Designing a minibinder against a bacterial heme synthase

The starting design is an 87-residue minibinder that lays its second strand along an exposed strand of its target, the bacterial hydrogen peroxide-dependent heme synthase. Its first helix and several loops rest on the surrounding surface. All structures and changes in binding described here are computed, not measured.

Target sequence: MASRLFSFLAGSWGSWRIAQMTCLVGEPLPPAGRLAMVTGTPDSSPDPVAWVLRGIRSNERYVNRQERGQLTGAQQGLGRPASTCAALIPIRKTAAWWMLTQDERRAIFEEQSHHIQVGLKHLPPVARQLHHCRDLSEQEPFDFLTWFEYAPEYESAFDEMLAEMRASEEWAYVDREIDIRVVRDSYVDREIDIRVVRDS

Starting binder: MSLKIPPYKIEVTLRRPVSDKTLNRLVKKVKKVAKGYSEDKFLTTIFRNGNKVIVEIYPFDAEYEEDVEELANEIREAFRNDPLLFQ

The predicted pose of the binder on its target:
Amino acid sequence: MASRLFSFLAGSWGSWRIAQMTCLVGEPLPPAGRLAMVTGTPDSSPDPVAWVLRGIRSNERYVNRQERGQLTGAQQGLGRPASTCAALIPIRKTAAWWMLTQDERRAIFEEQSHHIQVGLKHLPPVARQLHHCRDLSEQEPFDFLTWFEYAPEYESAFDEMLAEMRASEEWAYVDREIDIRVVRDSYVDREIDIRVVRDS
Amino acid sequence: MSLKIPPYKIEVTLRRPVSDKTLNRLVKKVKKVAKGYSEDKFLTTIFRNGNKVIVEIYPFDAEYEEDVEELANEIREAFRNDPLLFQ
């Protein structure tokens, strides 16, 4: 459990500089200059934190076994040196989405919106890690946190992938979405800040 | 970087609620203009509220305020010159 828990802290420290925050749907998040992605629950910090988002690293919910194998096989790991750009994309689904059956969600997710097909076109150049928030508590502000890392040269293609997903039928069931674009600061740390911190 | 300096704010009011398509176009305009500046000097936030699009640009240090003001002015002009924005 703790090894799959990730915390995203926005504030004045962290390996990632926040370059742009766009609220696509719903309420925005407070602005912050830096983002830290850490495993576990971070220790208390004297520095103010603008917000904290938490999620459990998980597989895609509405995929069959073959599709899960394809996604896992296509994804590159986090921390590649060339991937100096990243995006954190928190998403909340509507109450109507959660009242659907699993079969109905699967139909919207893949049969009508082609979510997996769109993702597979772009995943080899883009490292991806999905986190589920509802498994933590019903009070989490989002349902899913998706972390993407990519080389700057792929940013336009990544933007196109997101635009395609945002135009899909599935996105009618999104009632909050923030697009947080970050860049690794070459002056501060050469490694991605995903080190294990002490669980609390 | 602390966000202690007040942001430079661009607010545009449309005749109708801001559509997803319009918001996405404006995000692309902001990104394109911002690439002409040293992106490590500021944070840009973009959101909509009904028929308004709000862009805020936070300088990370007082020495960057002149550059951020120029950036804000360029974004404002890019929005003002968009022929589809006020239909």
């Amino acid at each position: 459990m703790a090894s799959r828990l990730f915390s995203f802290l926005a504030g004045s420290w962290g390996s990632w500089r926040i370059a742009q925050m766009t609220c696509l749907v719903g309420e925005p998040l407070p602005p912050a200059g830096r983002l830290a992605m850490v495993t576990g629950t971070p220790d208390s910090s004297p520095d103010p934190v603008a917000w904290v988002l938490r999620g459990i690293r998980s597989n895609e919910r509405y995929v069959n076994r073959q599709e899960r194998g394809q996604l896992t096989g296509a994804q590159q790991g986090l921390g590649r040196p060339a991937s100096t750009c990243a995006a954190l994309i928190p998403i909340r689904k509507t109450a109507a989405w959660w009242m659907l059956t699993q079969d109905e969600r699967r139909a919207i997710f893949e049969e009508q919106s082609h979510h997996i097909q769109v993702g597979l076109k772009h995943l080899p150049p883009v490292a991806r890690q999905l986190h589920h928030c509802r498994d933590l508590s019903e009070q989490e502000p989002f349902d899913f946190l998706t972390w993407f890392e990519y080389a700057p040269e792929y940013e336009s293609a990544f933007d196109e992938m997101l635009a395609e997903m945002r135009a899909s039928e599935e996105w009618a069931y999104v009632d909050r979405e923030i697009d947080i674009r970050v860049v690794r600061d070459s002056y501060v740390d050469r490694e991605i800040d995903i080190r294990v911190v002490r669980d609390s | 970087m602390s966000l202690k300096i007040p942001p430079y704010k661009i607010e545009v009011t449309l005749r109708r609620p801001v559509s997803d398509k319009t918001l996405n176009r404006l995000v692309k305009k902001v990104k394109k203009v911002a690439k002409g500046y040293s992106e490590d000097k500021f944070l840009t936030t973009i959101f909509r509220n009904g028929n308004k699009v709000i862009v805020e640009i936070y300088p990370f240090d007082a020495e960057y305020e002149e550059d951020v003001e120029e950036l804000a002015n360029e974004i404002r002009e890019a929005f003002r010159n968009d022929p589809l924005l006020f239909q």

Binder Thr44 and Ile46 pair with target Ala19, Met21 and Cys23 through backbone hydrogen bonds. From the helix, binder Leu23 and Val27 touch target Leu24 and Thr22, while binder Lys31 reaches target Glu155 and Asp159. Binder Leu3, Leu43 and Tyr58 gather around target Pro31. Each variant is made from the baseline, the best design so far, and compared with it.

Problem: Is R48V predicted to cost us anything in binding to the target?

Solution: Yes, predicted binding drops, and the baseline stays. Binder Arg48, on the second strand, hydrogen-bonds to the backbone of target Leu24. A valine side chain cannot do this, which may unfasten that end of the strand. The variant cannot be placed reliably on the target, so its contacts are unknown.

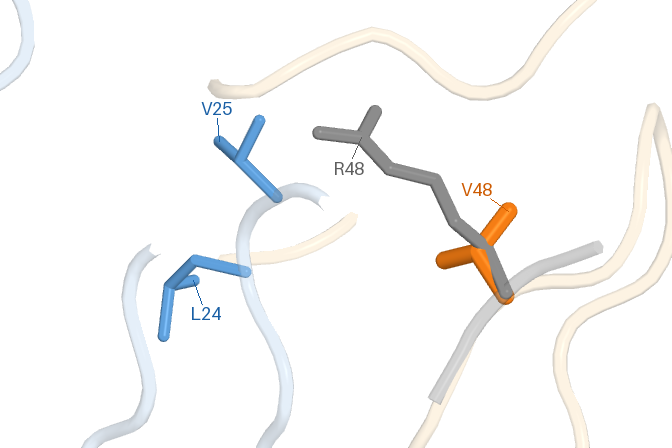
R48V, with the old side chain in gray, the new one in orange and target Leu24 and Val25 in blue. Throughout, dashed lines are the polar contacts of just the one model drawn; only those that persist from model to model count as bonds in the text.

Problem: Would you expect D40E to loosen this binder's hold on the target?

Solution: No, the computed hold is about the same, so Asp40 stays. This binder loop residue rests against target Arg17 as either aspartate or glutamate. The charge is conserved, and the extra length finds no new partner.

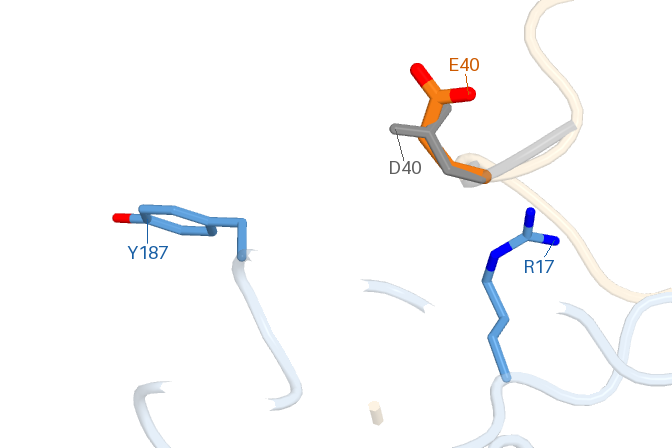
D40E beside target Arg17 and Tyr187.

Problem: Might the E39W variant be expected to bind the target more poorly?

Solution: No; it is predicted to bind better and becomes the baseline. Binder Glu39, in a loop, uses its backbone to hydrogen-bond to target Arg17. Tryptophan trades that bond for packing against target Val183. Covering this nonpolar side chain probably repays the loss.

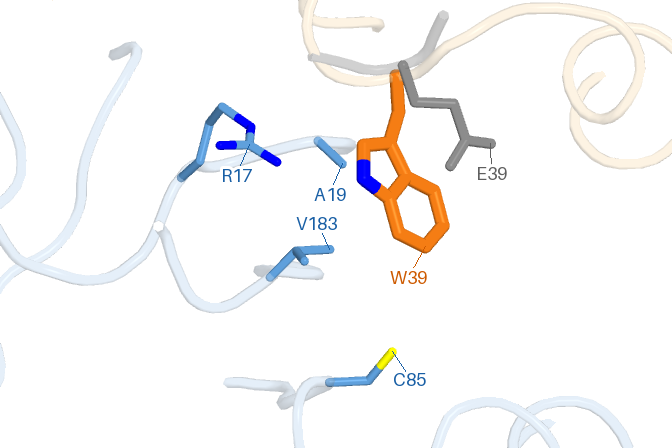
E39W with target Arg17, Ala19, Cys85 and Val183.

Problem: Does L3V strengthen or weaken the modelled complex?

Solution: It weakens the modelled complex greatly, and Leu3 stays. Near the binder's N-terminus, this leucine lies against target Pro31 and Ala32. Valine is shorter and branches closer to the backbone, so it may not reach them. No dependable bound arrangement emerges for the variant to confirm this.

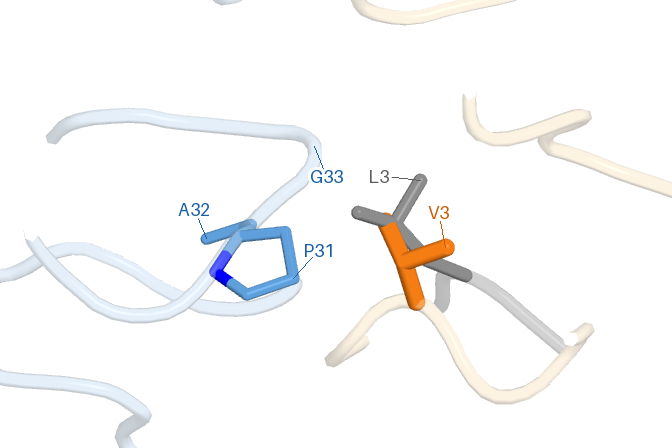
L3V near target Pro31, Ala32 and Gly33.

Problem: Does K31R cost us any predicted binding?

Solution: No, it gains predicted binding and joins the baseline. On the binder's helix, Lys31 forms salt bridges with target Glu155 and Asp159. Arginine keeps the bridge to Asp159, exchanges Glu155 for target Asp179, and both packs against and hydrogen-bonds to target Gln20. Its broad guanidinium group can serve several partners at once, which likely explains the gain, although either residue sits close to the like charge of target Arg181.

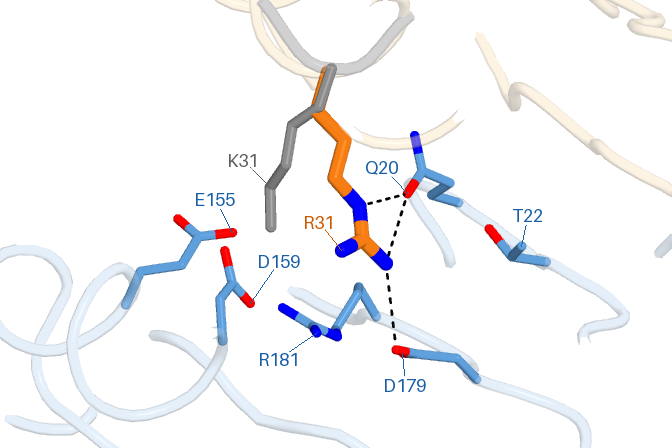
K31R among target Gln20, Glu155, Asp159, Asp179 and Arg181.

Problem: Would you expect D40E to loosen the hold of this newer baseline?

Solution: No, the predicted hold is again essentially unchanged, and the mutation is left out. Binder Asp40 leans on target Arg17, whereas glutamate now only grazes it. That side-chain contact appears to contribute little.

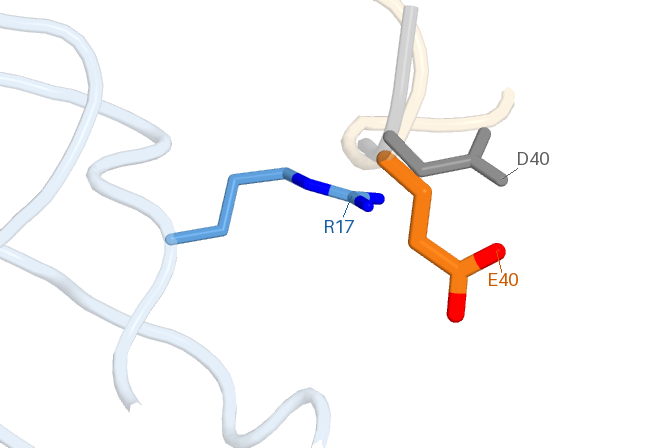
D40E next to target Arg17.

Problem: Might the M1G variant be expected to bind more poorly?

Solution: No; similar binding is expected, and the baseline keeps Met1. The binder's first residue loses its backbone hydrogen bond with target Ser12 and, as glycine, merely brushes target Arg17, Gly33 and Arg34. Chain ends are often mobile, which may make that bond cheap to lose.

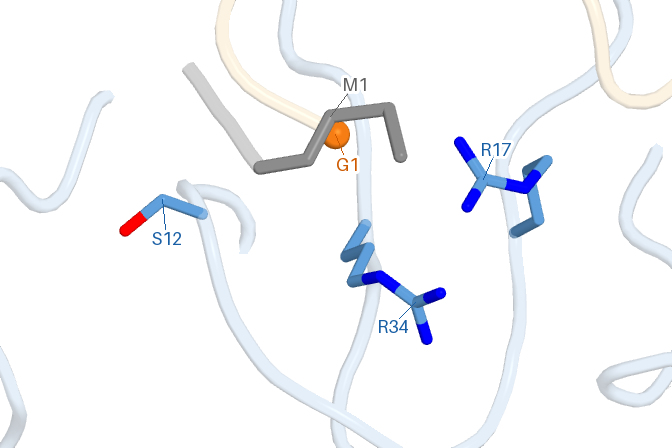
M1G with target Ser12, Arg17 and Arg34.

Problem: Does V27A strengthen or weaken the predicted complex?

Solution: It strengthens the predicted complex and is carried forward. Binder Val27 presses against target Thr22, while alanine makes a backbone hydrogen bond to target Gln20. Along the same helix, binder Leu23 gains contact with target Thr22, binder Asn24 hydrogen-bonds to target Arg166, and binder Arg31 switches a salt bridge from target Asp179 to Glu155. Binder Met1 loses its bond to target Ser12. The smaller side chain seems to let the whole helix settle more snugly.

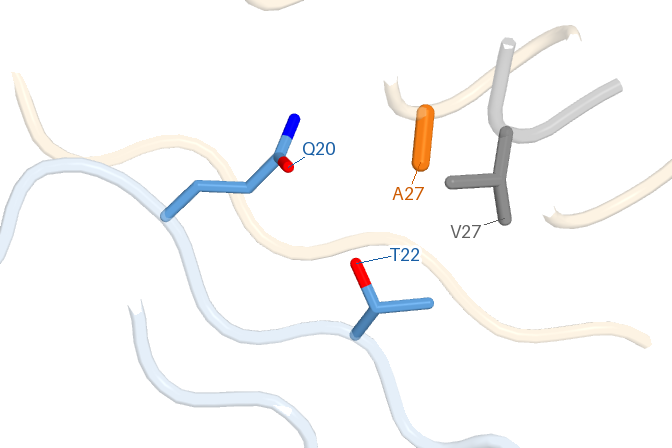
V27A beside target Gln20 and Thr22.

Problem: Does L3F carry a predicted cost in binding?

Solution: No cost; computed binding holds, and Leu3 stays in the baseline. Phenylalanine covers target Pro31 and Ala32 as leucine does, and binder Met1 picks up contacts with target Ser12 and Pro48 without evident benefit. Set beside valine, this suggests that position 3 needs a nonpolar side chain with enough reach.

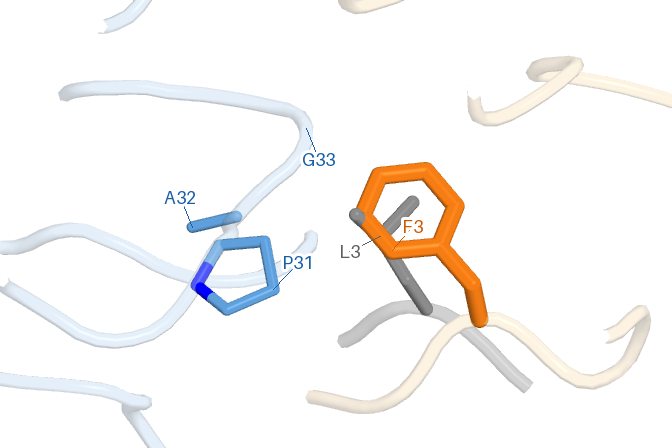
L3F near target Pro31, Ala32 and Gly33.

Problem: With Ala27 in place, would you expect R31K to loosen the binder's hold?

Solution: Yes, the predicted hold loosens sharply, so Arg31 stays. Lysine preserves the salt bridges to target Glu155 and Asp159 but loses the hydrogen bond to target Gln20 and the packing against Gln20 and Arg181. Binder Leu23 and Leu43 also leave target Thr22 and Gln20, respectively, although binder Lys28 now meets target Asp159. Positive charge alone is apparently not enough.

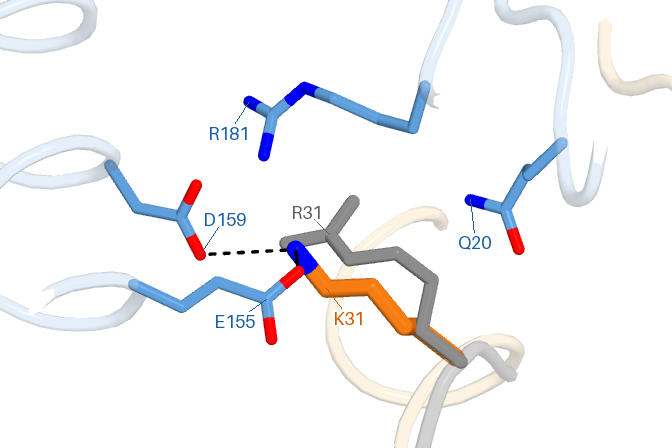
R31K among target Gln20, Glu155, Asp159 and Arg181.

Problem: Might a variant combining L3H, R31K and W39Q be expected to bind more poorly?

Solution: Yes, much poorer binding is expected, and none of the mutations is kept. The more polar His3 has no lasting contact where leucine covered target Pro31 and Ala32. Binder Lys31 again lets go of target Gln20. Binder Gln39 replaces tryptophan's packing against target Ala19 and Val183 with a backbone hydrogen bond to target Arg17. Since R31K is very costly alone, it could explain the result, and the effects of the other two cannot be separated.

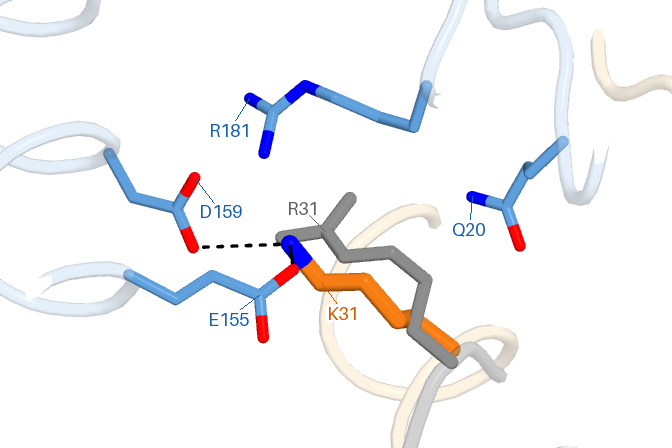
R31K in the combined variant, with target Gln20, Glu155, Asp159 and Arg181.

Problem: Do D40E, L43V and P83V together strengthen or weaken the modelled complex?

Solution: They weaken it in the prediction, and the baseline stands. Binder Leu43, on the second strand, spans target Ile18, Gln20 and Pro31, but valine reaches only Ile18. Binder Glu40 hardly meets target Arg17, and binder position 83 has no stable target contact before or after. Elsewhere, binder Arg31 loses its hydrogen bond to target Gln20, and binder Leu3 slips off target Ala32. With D40E neutral in earlier variants, L43V is a plausible cause, but no variant isolates it.

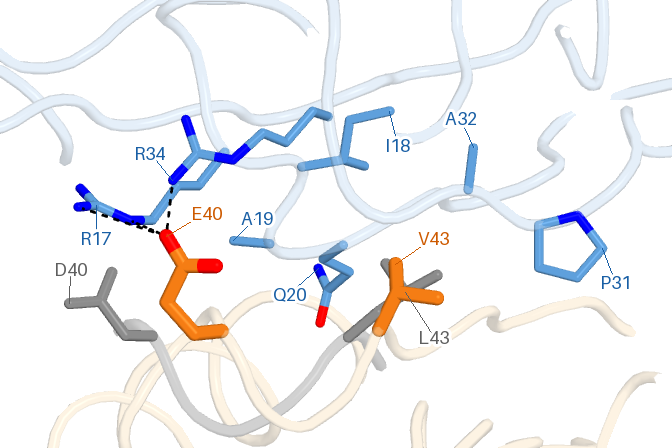
L43V and D40E with target residues including Arg17, Ile18, Gln20 and Pro31.

Problem: Is W39P expected to cost us any binding?

Solution: No, predicted binding stays about level, and the baseline retains Trp39. Tryptophan touches target Ala19 and Val183, and proline keeps the Val183 contact, with some reshuffling elsewhere. A small nonpolar ring seems to serve this loop about as well as a large aromatic one.

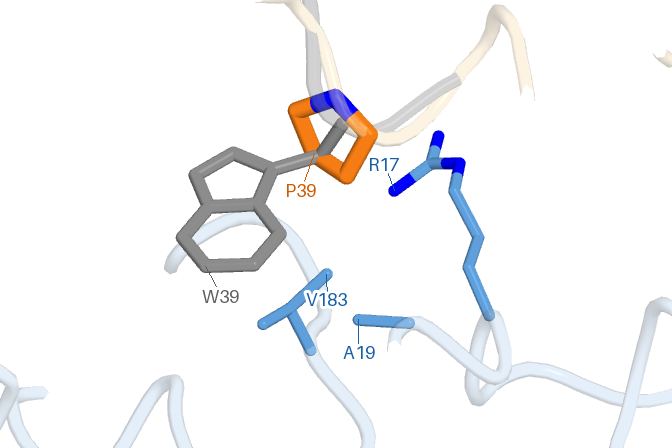
W39P beside target Arg17, Ala19 and Val183.

Problem: Would you expect R31L to loosen the hold on the target?

Solution: Yes, the computed hold is far looser, and Arg31 remains. Leucine still lies against target Gln20 and hydrogen-bonds to it through the backbone, but cannot form salt bridges with target Glu155 and Asp159. New contacts from binder Lys28, Thr45 and Phe47 do not make up the difference. Together with the lysine result, this suggests that the site needs both positive charge and side-chain bonding to Gln20.

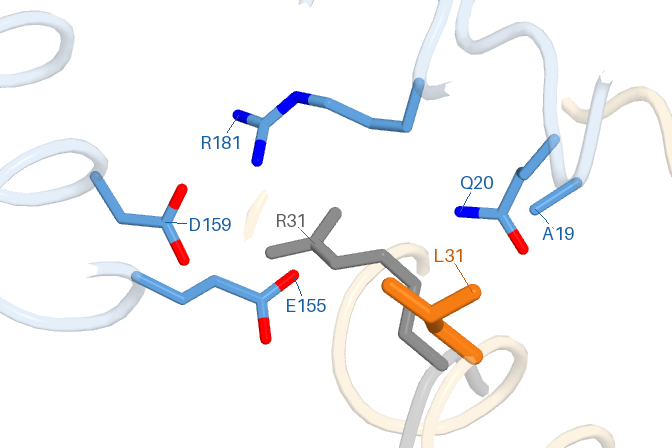
R31L among target Ala19, Gln20, Glu155, Asp159 and Arg181.

Problem: Might the variant carrying W39E, T45F and Y58F be expected to bind more poorly?

Solution: No; better binding is predicted, and all three mutations enter the baseline. On the binder's second strand, Thr45 only skims target Met21 and Pro31, whereas phenylalanine packs against both. On the third strand, Phe58 keeps tyrosine's contact with target Pro31. Binder Glu39 gives up target Ala19 and Val183 and regains its backbone bond to target Arg17. Binder Asn24 gains a contact, while binder Leu23 and Leu43 lose some packing. Filling the nonpolar patch with Phe45 is a reasonable explanation, but the gain belongs to the set and cannot be assigned to one mutation.

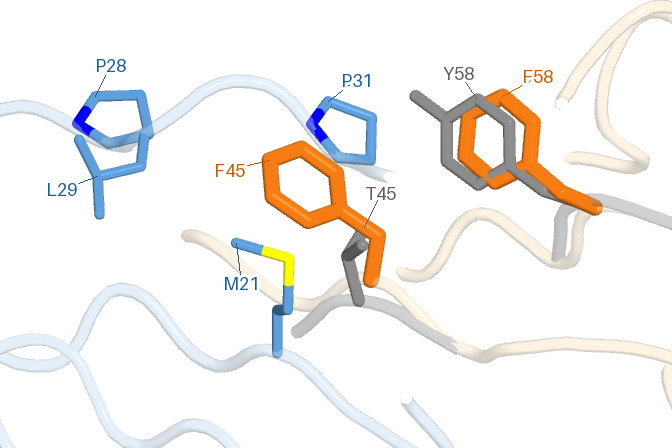
T45F and Y58F with target Met21, Pro28, Leu29 and Pro31.

This variant is the best overall, with a confidently modelled interface and far better predicted binding than the start. It carries V27A, K31R, T45F and Y58F, with position 39 back at its original glutamate.

Final binder: MSLKIPPYKIEVTLRRPVSDKTLNRLAKKVRKVAKGYSEDKFLTFIFRNGNKVIVEIFPFDAEYEEDVEELANEIREAFRNDPLLFQ

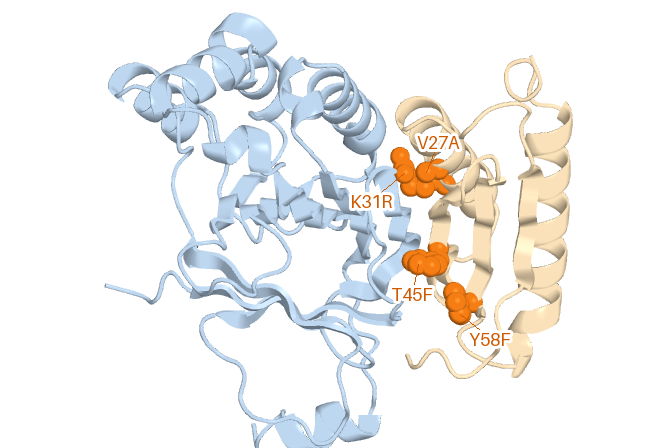
The final complex, with the target in pale blue, the binder in pale orange and side chains that differ from the start as orange spheres.

For this target, the predictions favor a binder that pairs its backbone with target Ala19, Met21 and Cys23, as Thr44 and Ile46 do, and keeps Arg48 bonded to the backbone of target Leu24. On the binder's helix, they favor a small residue at 27 and arginine at 31, which links target Gln20 with the acidic Glu155 and Asp159.

Around target Pro31, they favor generous nonpolar side chains: leucine or phenylalanine at binder position 3 and, on the evidence of combined mutations only, leucine at 43 and phenylalanine at 45 and 58. Binder positions 1 and 40 tolerate the changes tried. Position 39 appears to benefit from nonpolar contact with target Val183, though the best design does without it. The predictions argue against valine at 3 or 48, and against trading Arg31 for either lysine or leucine.